# Designing a nanobody against a DUF2325 domain-containing protein

The target is a bacterial DUF2325 domain-containing protein: MSVVIVGGNDRMAGRYKDICSSYKCKSKVFTQMPADFENKIGKPDLVIVFTGTCSHKMLGGVKKHTEKSGTPVRHLHSSSASALKNLLSEYRS

The starting nanobody, numbered sequentially along its chain, is: QVQLQESGGGLVQAGGSLRLSCAASGSISNSQSIDWDRQAPGKQRELVATIYLDGSTSYADSVKGRFTISRDNAKNTVYLQMNSLKPEDTAVYYCNAQVLVGRFKVRNYWGQGTQVTVSS

Co-folded model of the target and the binder:
Amino acid sequence: MSVVIVGGNDRMAGRYKDICSSYKCKSKVFTQMPADFENKIGKPDLVIVFTGTCSHKMLGGVKKHTEKSGTPVRHLHSSSASALKNLLSEYRS
Amino acid sequence: QVQLQESGGGLVQAGGSLRLSCAASGSISNSQSIDWDRQAPGKQRELVATIYLDGSTSYADSVKGRFTISRDNAKNTVYLQMNSLKPEDTAVYYCNAQVLVGRFKVRNYWGQGTQVTVSS
């Protein structure tokens, strides 16, 4: 499963990647808005937005891209390691 | 199914205020977010304001301090209070609810839009 993570703390980006890897997910992590953000989202199986730490511009970009692609978007208020683990556990079969 | 209907739009002078309402025909209390978007003629639709399930909010820079999103789950209604309106706020305003319908599915419901026109 491929996952895009949007928001969170810059210092946690490596931790988010490690957590996704432990759940056998490939991930891209955007804690800040890069140039060409919508194209860089690509076609993941899931987008996870950390709403407490996501800028409005990033939220709008995710919404615009995923409306076209149909990619599911899940919101998490907390950007903690445990919040991400709990969400990813819902997708393990 | 959820149906959304916006109301409260109209013509107002710059500096004036309007309150938009978005009434839902079904429960929106489990929406992970409810948004107000706007689209001016010839422009792309813009995300203006978001209210999340936990009550926290997000606003476009162009409306911060002037617009307030709120919701009343008992009335299945979301509001956008718009103060200090500018001609640049002229657009059709759309209500959008993002509802979890399963752990793997999110459905978007859109209203038909309400016109806001701000004269100078």

Every structure and binding outcome here is a computational prediction, with no experiment behind it.

## CDR2 and the target's histidines

The first round makes Y52N/D54H/Q98A. Binder Y52 rests on target T51, L59 and H75, D54 hydrogen-bonds to target H77, and Q98 grazes target K63 and H75. How does binding fare? It is predicted to be greatly impaired, so the starting design remains the parent. No reliable pose emerges. Losing an aromatic surface and an acidic hydrogen-bond partner together may be too much, but no single substitution can be blamed.

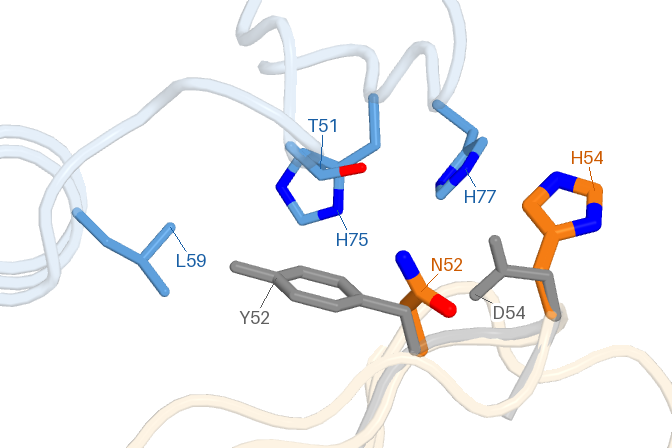
Y52N and D54H overlaid on the parent's pose near target T51, L59, H75 and H77, with old side chains gray, new ones orange and target residues blue. These views use one predicted model apiece and draw its polar contacts as dashes; the text goes by what most predictions agree on, which may be fewer bonds.

Consider Y59H, where the binder's tyrosine only brushes target H56. Does it raise, lower or preserve binding? It is predicted to preserve it, and the parent stays. Histidine makes the same faint contact, suggesting that this ring matters little.

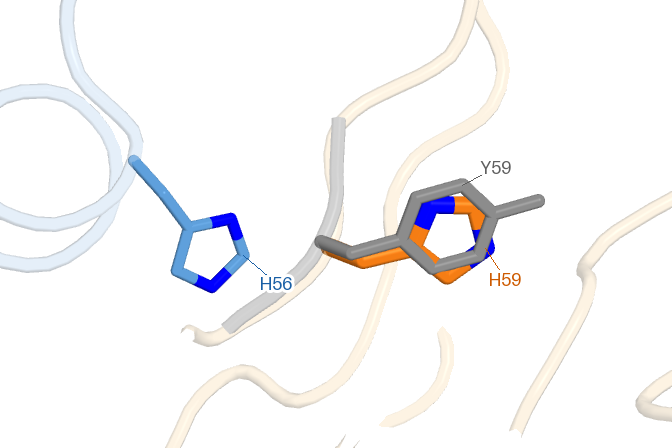
Y59H beside target H56.

Binder S33 lies lightly against target H75, and S58 hydrogen-bonds to target H56. What does S33G/S58T do to affinity? Predicted affinity falls sharply, and the pair is dropped. The complex has no dependable pose. Glycine may loosen CDR1, or threonine's extra methyl may disturb the hydrogen bond.

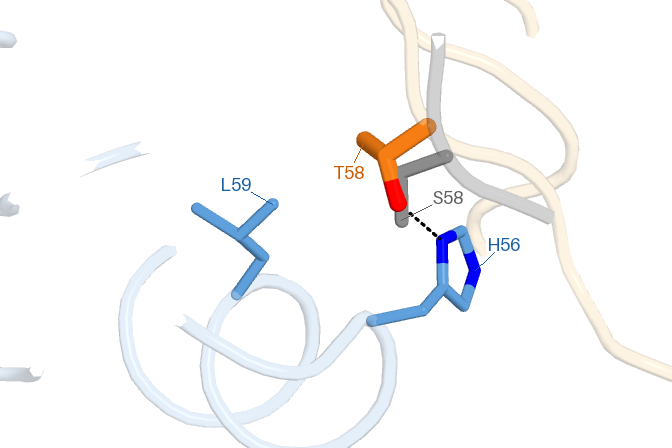
S58T with target H56 and L59.

## CDR3 along the target's strand and chain ends

Binder V106 scarcely reaches target V73. Is V106Q expected to increase affinity? Yes, an increase is expected, and this variant becomes the parent. Q106 lies against target P72, hydrogen-bonds to the backbone of V73 and pairs its own backbone with that of G70. Binder L100, R103 and F104 gain packing on target P72, Y91 and M1 respectively, while Q32 lets go of target V73 and H75. A longer, polar side chain probably suits this exposed backbone, which valine's side chain cannot hydrogen-bond to.

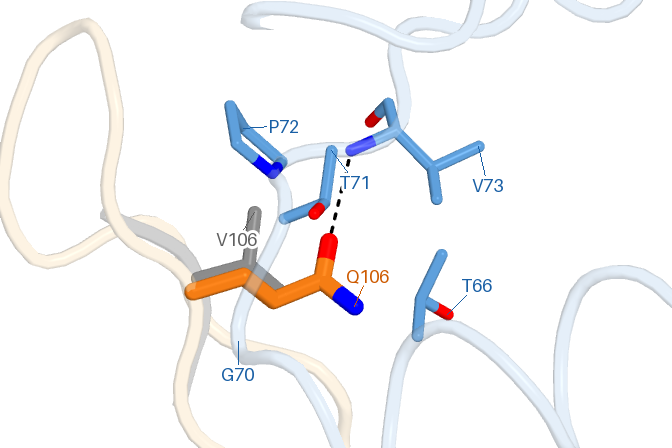
V106Q near target T66, G70, T71, P72 and V73, with the old binder overlaid on the new pose.

What becomes of binding with K105R, where the binder's lysine skims target G70 and P72? Modelled binding is essentially unchanged, so lysine stays. Arginine keeps both the charge and the marginal contact.

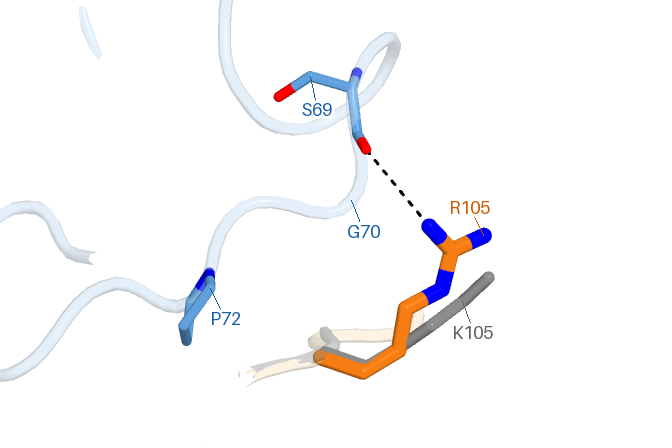
K105R near target S69, G70 and P72.

Consider Q98E/F104M. Binder Q98 grazes target K63, while F104 sits against target M1, D45 and Y91. Does binding rise, fall or hold? It falls in the prediction, and the parent is kept. M104 retains D45 and Y91 but loses M1, and E98 forms no salt bridge with K63. A flexible chain may fill this patch less well than a flat ring, though the glutamate could share the blame.

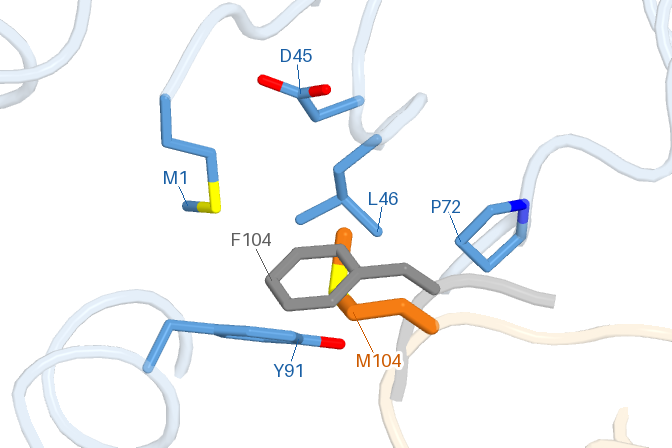
F104M among target M1, D45, L46, P72 and Y91.

Binder N96 hydrogen-bonds to target K63, F104 covers the patch just described, and N108 leans on target E67. How does N96S/F104Y/N108D affect affinity? Computed affinity drops steeply, and the set is discarded. With no trustworthy pose, explanations are tentative: serine may fall short of K63, tyrosine's hydroxyl may not fit, and aspartate may repel E67.

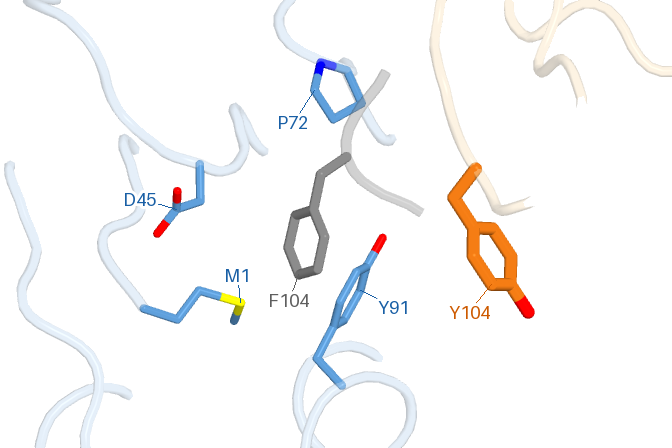
F104Y overlaid on the parent's pose near target M1, D45, P72 and Y91.

Binder R103 rests on target Y91 and hydrogen-bonds to the backbone of E90 and Y91, while S33 grazes target H75. Is S33T/R103K expected to increase affinity? No, little change is expected, and the parent stands. T33 stays peripheral, and K103 keeps the Y91 packing and the bond to E90. Despite small packing losses elsewhere, another long, positive side chain seems able to do arginine's job.

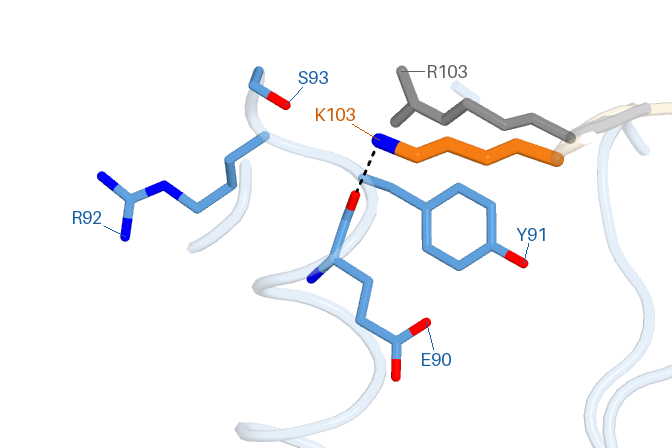
R103K beside target E90, Y91, R92 and S93.

With that same arginine on target E90 and Y91, what is the outcome of R103T alone? Predicted binding is severely impaired, so arginine stays. No convincing pose remains. Threonine is short and neutral, so the likely requirement is reach and positive charge at the end of this target helix, where backbone carbonyls lie exposed.

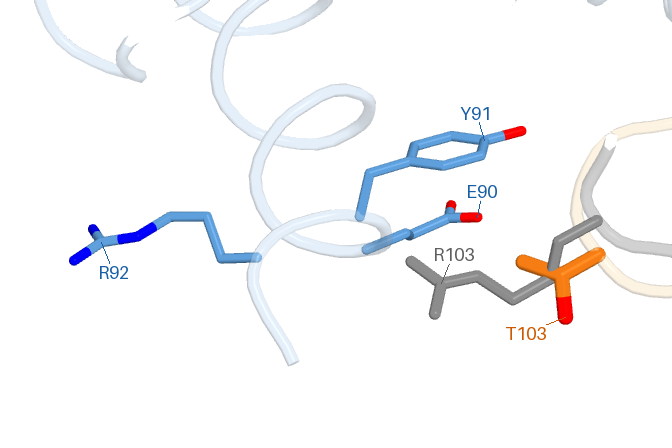
R103T overlaid on the parent's pose near target E90, Y91 and R92.

## CDR1 and CDR2 beside target T51, H75 and H77

Consider Y52S/L53S. Binder Y52 lies across target T51, L59 and H75, whereas L53 has no lasting contact. Which way does binding move? It is predicted to rise, and the pair enters the parent. S52 hydrogen-bonds to target H75 and lies against it, and S53 brushes it. Binder D54 gains a hydrogen bond to target T51, while Q32 packs on R74 and regains the backbone of H75. Smaller polar residues may let both loops settle closer, although neither substitution is tested alone.

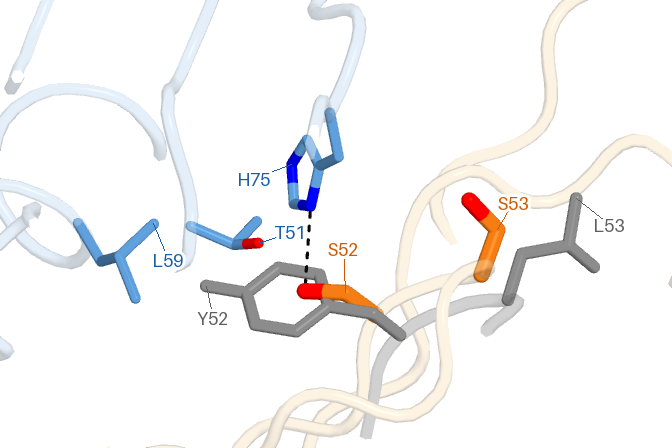
Y52S and L53S near target T51, L59 and H75.

Binder S31 and I34 make no steady contact, and S56 hydrogen-bonds to target T51 and H77. What effect has S31A/I34L/S56T on affinity? Modelled affinity increases, and all three are carried forward. T56 keeps the hydrogen bonds and adds packing on T51, and binder L47 gains contact with target G60. Adding a methyl while keeping the hydroxyl is a plausible reason, but A31 and L34, still away from the target, could help indirectly.

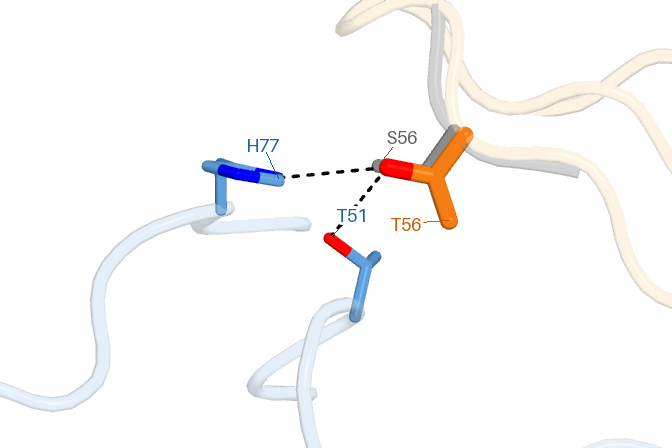
S56T with target T51 and H77.

Binder T50 rests on target L59, and D54 hydrogen-bonds to target T51 and the backbone of H77. Is T50S/D54E expected to increase affinity? No, it is expected to stay about level, and the parent is retained. S50 has only a faint hold on L59, and E54 keeps just the H77 backbone bond. Binder Q32 gains a hydrogen bond to target R74, but Q32, S52 and T56 each lose one elsewhere. The contacts do not explain why this costs so little.

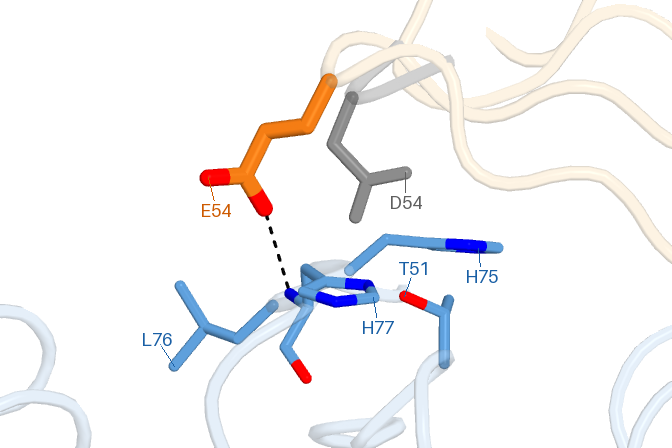
D54E near target T51, H75, L76 and H77.

## Target K63 and the surrounding binder loops

Binder D35 forms a salt bridge with target K63. How does binding respond to D35N? It is predicted to be about the same, and aspartate stays. N35 still lies against K63, and binder L47 and N96 gain packing there as W110 loses it. The charge may be dispensable because binder D37 also pairs with this lysine.

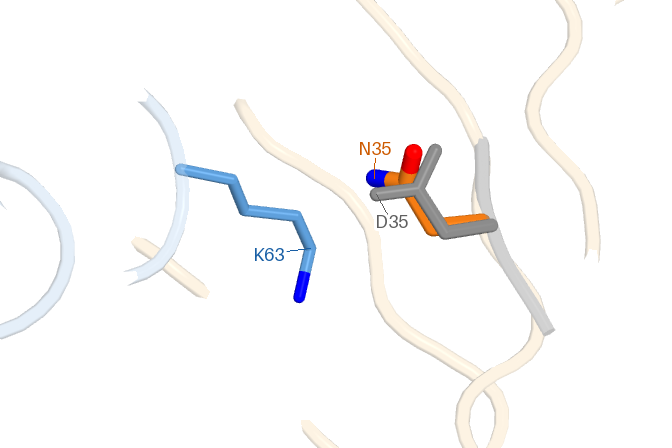
D35N beside target K63.

Consider Q32M/S52G/D54H. Binder Q32 and S52 hydrogen-bond to target H75, and D54 to target T51 and H77. Is binding raised, lowered or preserved? The prediction has it lowered, so the parent continues. M32 keeps only its packing on target R74, G52 and H54 merely graze H75, and binder T56 loses its bond to T51. Thinning this polar network probably accounts for the decline.

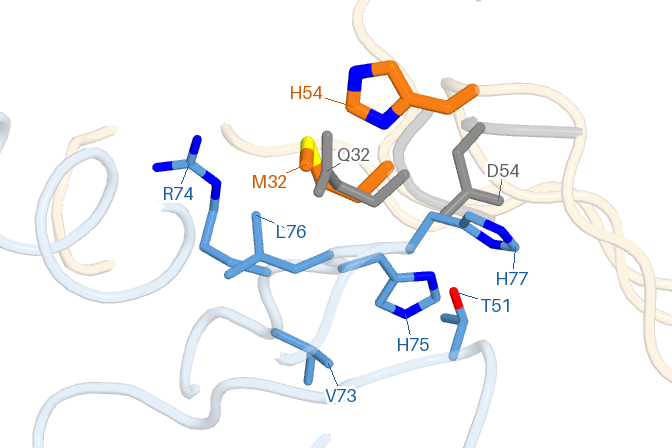
Q32M and D54H near target T51, V73, R74, H75, L76 and H77.

Binder D35 and N96 both engage target K63, and R103 holds target Y91. What does D35K/N96S/R103G do to affinity? Predicted affinity decreases greatly, and none is kept. No credible pose is found. Lysine would set positive charge against K63, and glycine removes a side chain that the R103T round already suggests is important.

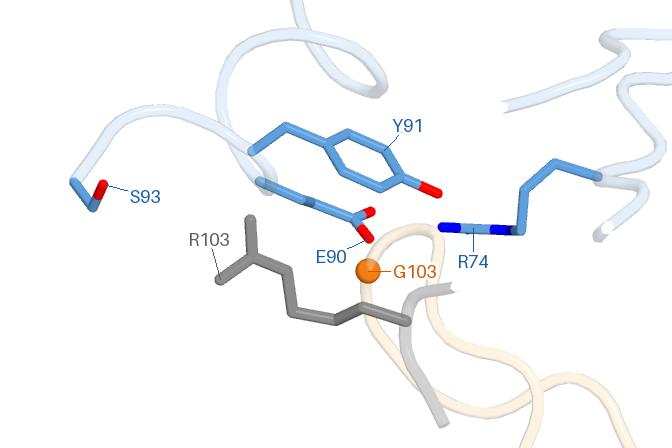
R103G near target R74, E90, Y91 and S93.

Binder S52 hydrogen-bonds to target H75, K105 skims target G70 and P72, and N108 touches target E67. Is S52F/K105R/N108T expected to increase affinity? No, there is no clear predicted change, and the parent stays. F52 covers target T51, L59 and H75 as tyrosine once did, while binder Q32 and D54 lose hydrogen bonds. R105 and T108 make only slight contact. Position 52 seems able to trade polar bonding for aromatic packing.

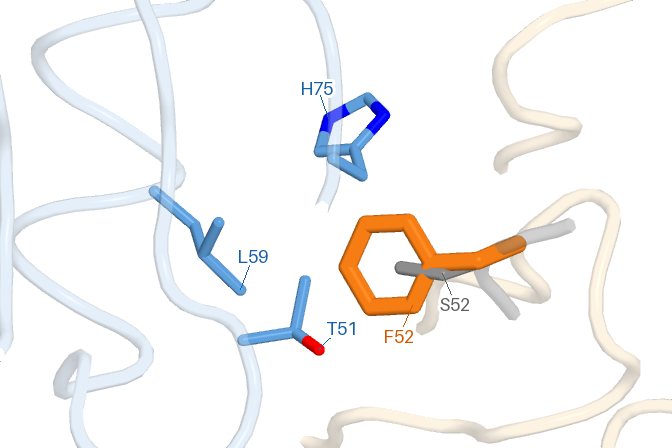
S52F against target T51, L59 and H75.

What is the outcome of N30G, at a binder position with no persistent target contact? Computed binding is much the same, and asparagine remains. Glycine makes no steady contact either, and a distant hydrogen bond between binder Q44 and target K64 brings no evident benefit.

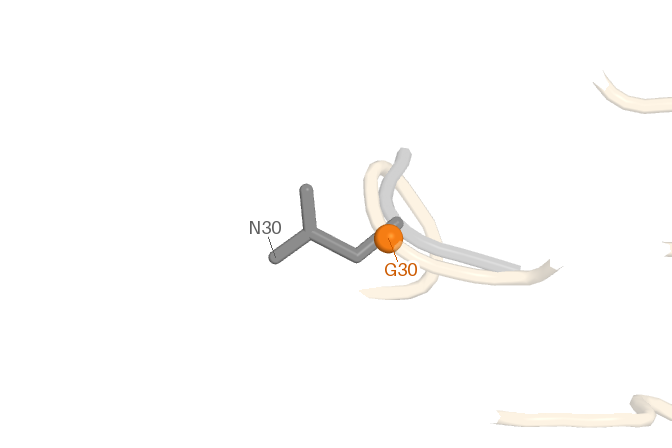
N30G, with no target residue close enough to be drawn.

Consider N96L/F104S. Binder N96 hydrogen-bonds to target K63, and F104 lies against target M1, D45 and Y91. Does binding strengthen, weaken or hold? It is predicted to weaken greatly, and the pair is set aside. L96 touches K63 but cannot hydrogen-bond to it, and S104 leaves its patch, only brushing target P72. Binder D37 also comes near the like charge of target E67. Either substitution could be costly, since one removes a polar partner and the other a broad nonpolar surface.

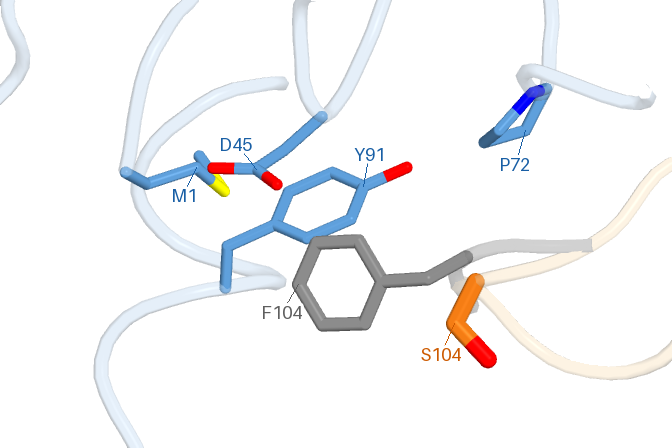
F104S near target M1, D45, P72 and Y91.

Binder T56 hydrogen-bonds to target T51 and H77, S58 to target H56, and N108 rests on target E67. How does T56V/S58K/N108R affect affinity? Modelled affinity falls a long way, and the parent is kept. V56 retains only packing on T51. K58 gives up target H56 for the backbone of T51 and C54 and packing on L59. R108 forms a salt bridge with E67 but crowds positively charged target K63. The lost hydroxyl bonds and the repulsion probably outweigh the new contacts.

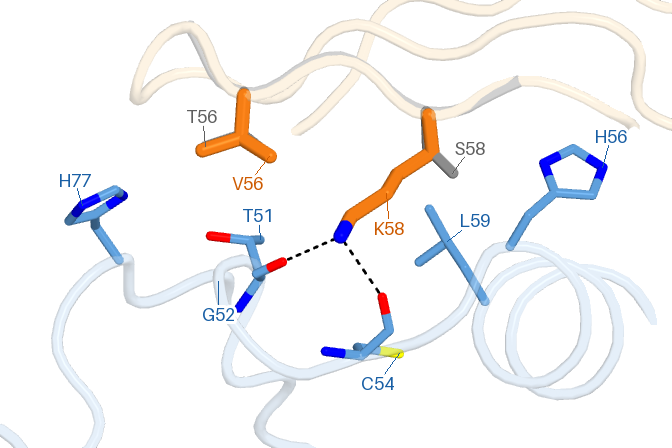
S58K and T56V near target T51, G52, C54, H56, L59 and H77.

## The interface as a whole

The best design carries S31A/I34L/Y52S/L53S/S56T/V106Q and is predicted to bind far better than the start, with a confidently modelled interface: QVQLQESGGGLVQAGGSLRLSCAASGSISNAQSLDWDRQAPGKQRELVATISSDGTTSYADSVKGRFTISRDNAKNTVYLQMNSLKPEDTAVYYCNAQVLVGRFKQRNYWGQGTQVTVSS

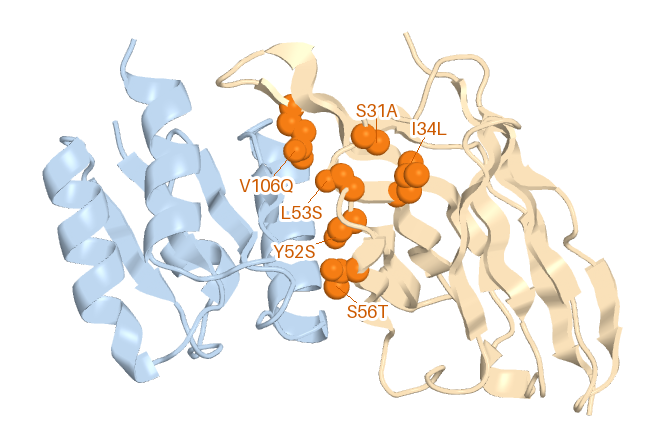
The final complex, with the target pale blue, the binder pale orange and side chains that differ from the start shown as orange spheres.

In CDR3, the predictions favor glutamine at binder position 106, bonding to the target backbone at V73, and a long, positive residue at 103, reaching target E90 and Y91. These have the clearest support, since each position is changed alone. Phenylalanine at 104 appears to suit target M1, D45 and Y91, though it is only ever replaced alongside other residues.

Around target T51, H56, H75 and H77, the predictions favor mostly compact hydrogen-bonding side chains: binder S52, D54, T56 and S58, supported by Q32. Position 52 also accepts an aromatic ring, and 54 accepts glutamate. Target K63 appears to want acidic or neutral polar partners, supplied by binder D35, D37 and N96. Framework L47 on target H56, L59 and G60 and R45 paired with target E67 complete the interface, but are untested.

The predictions argue against a short residue at binder position 103. Less firmly, because the evidence comes from combined substitutions, they argue against replacing S58, N96 or F104, stripping CDR2 of its hydrogen-bonding groups, or placing positive charge beside target K63.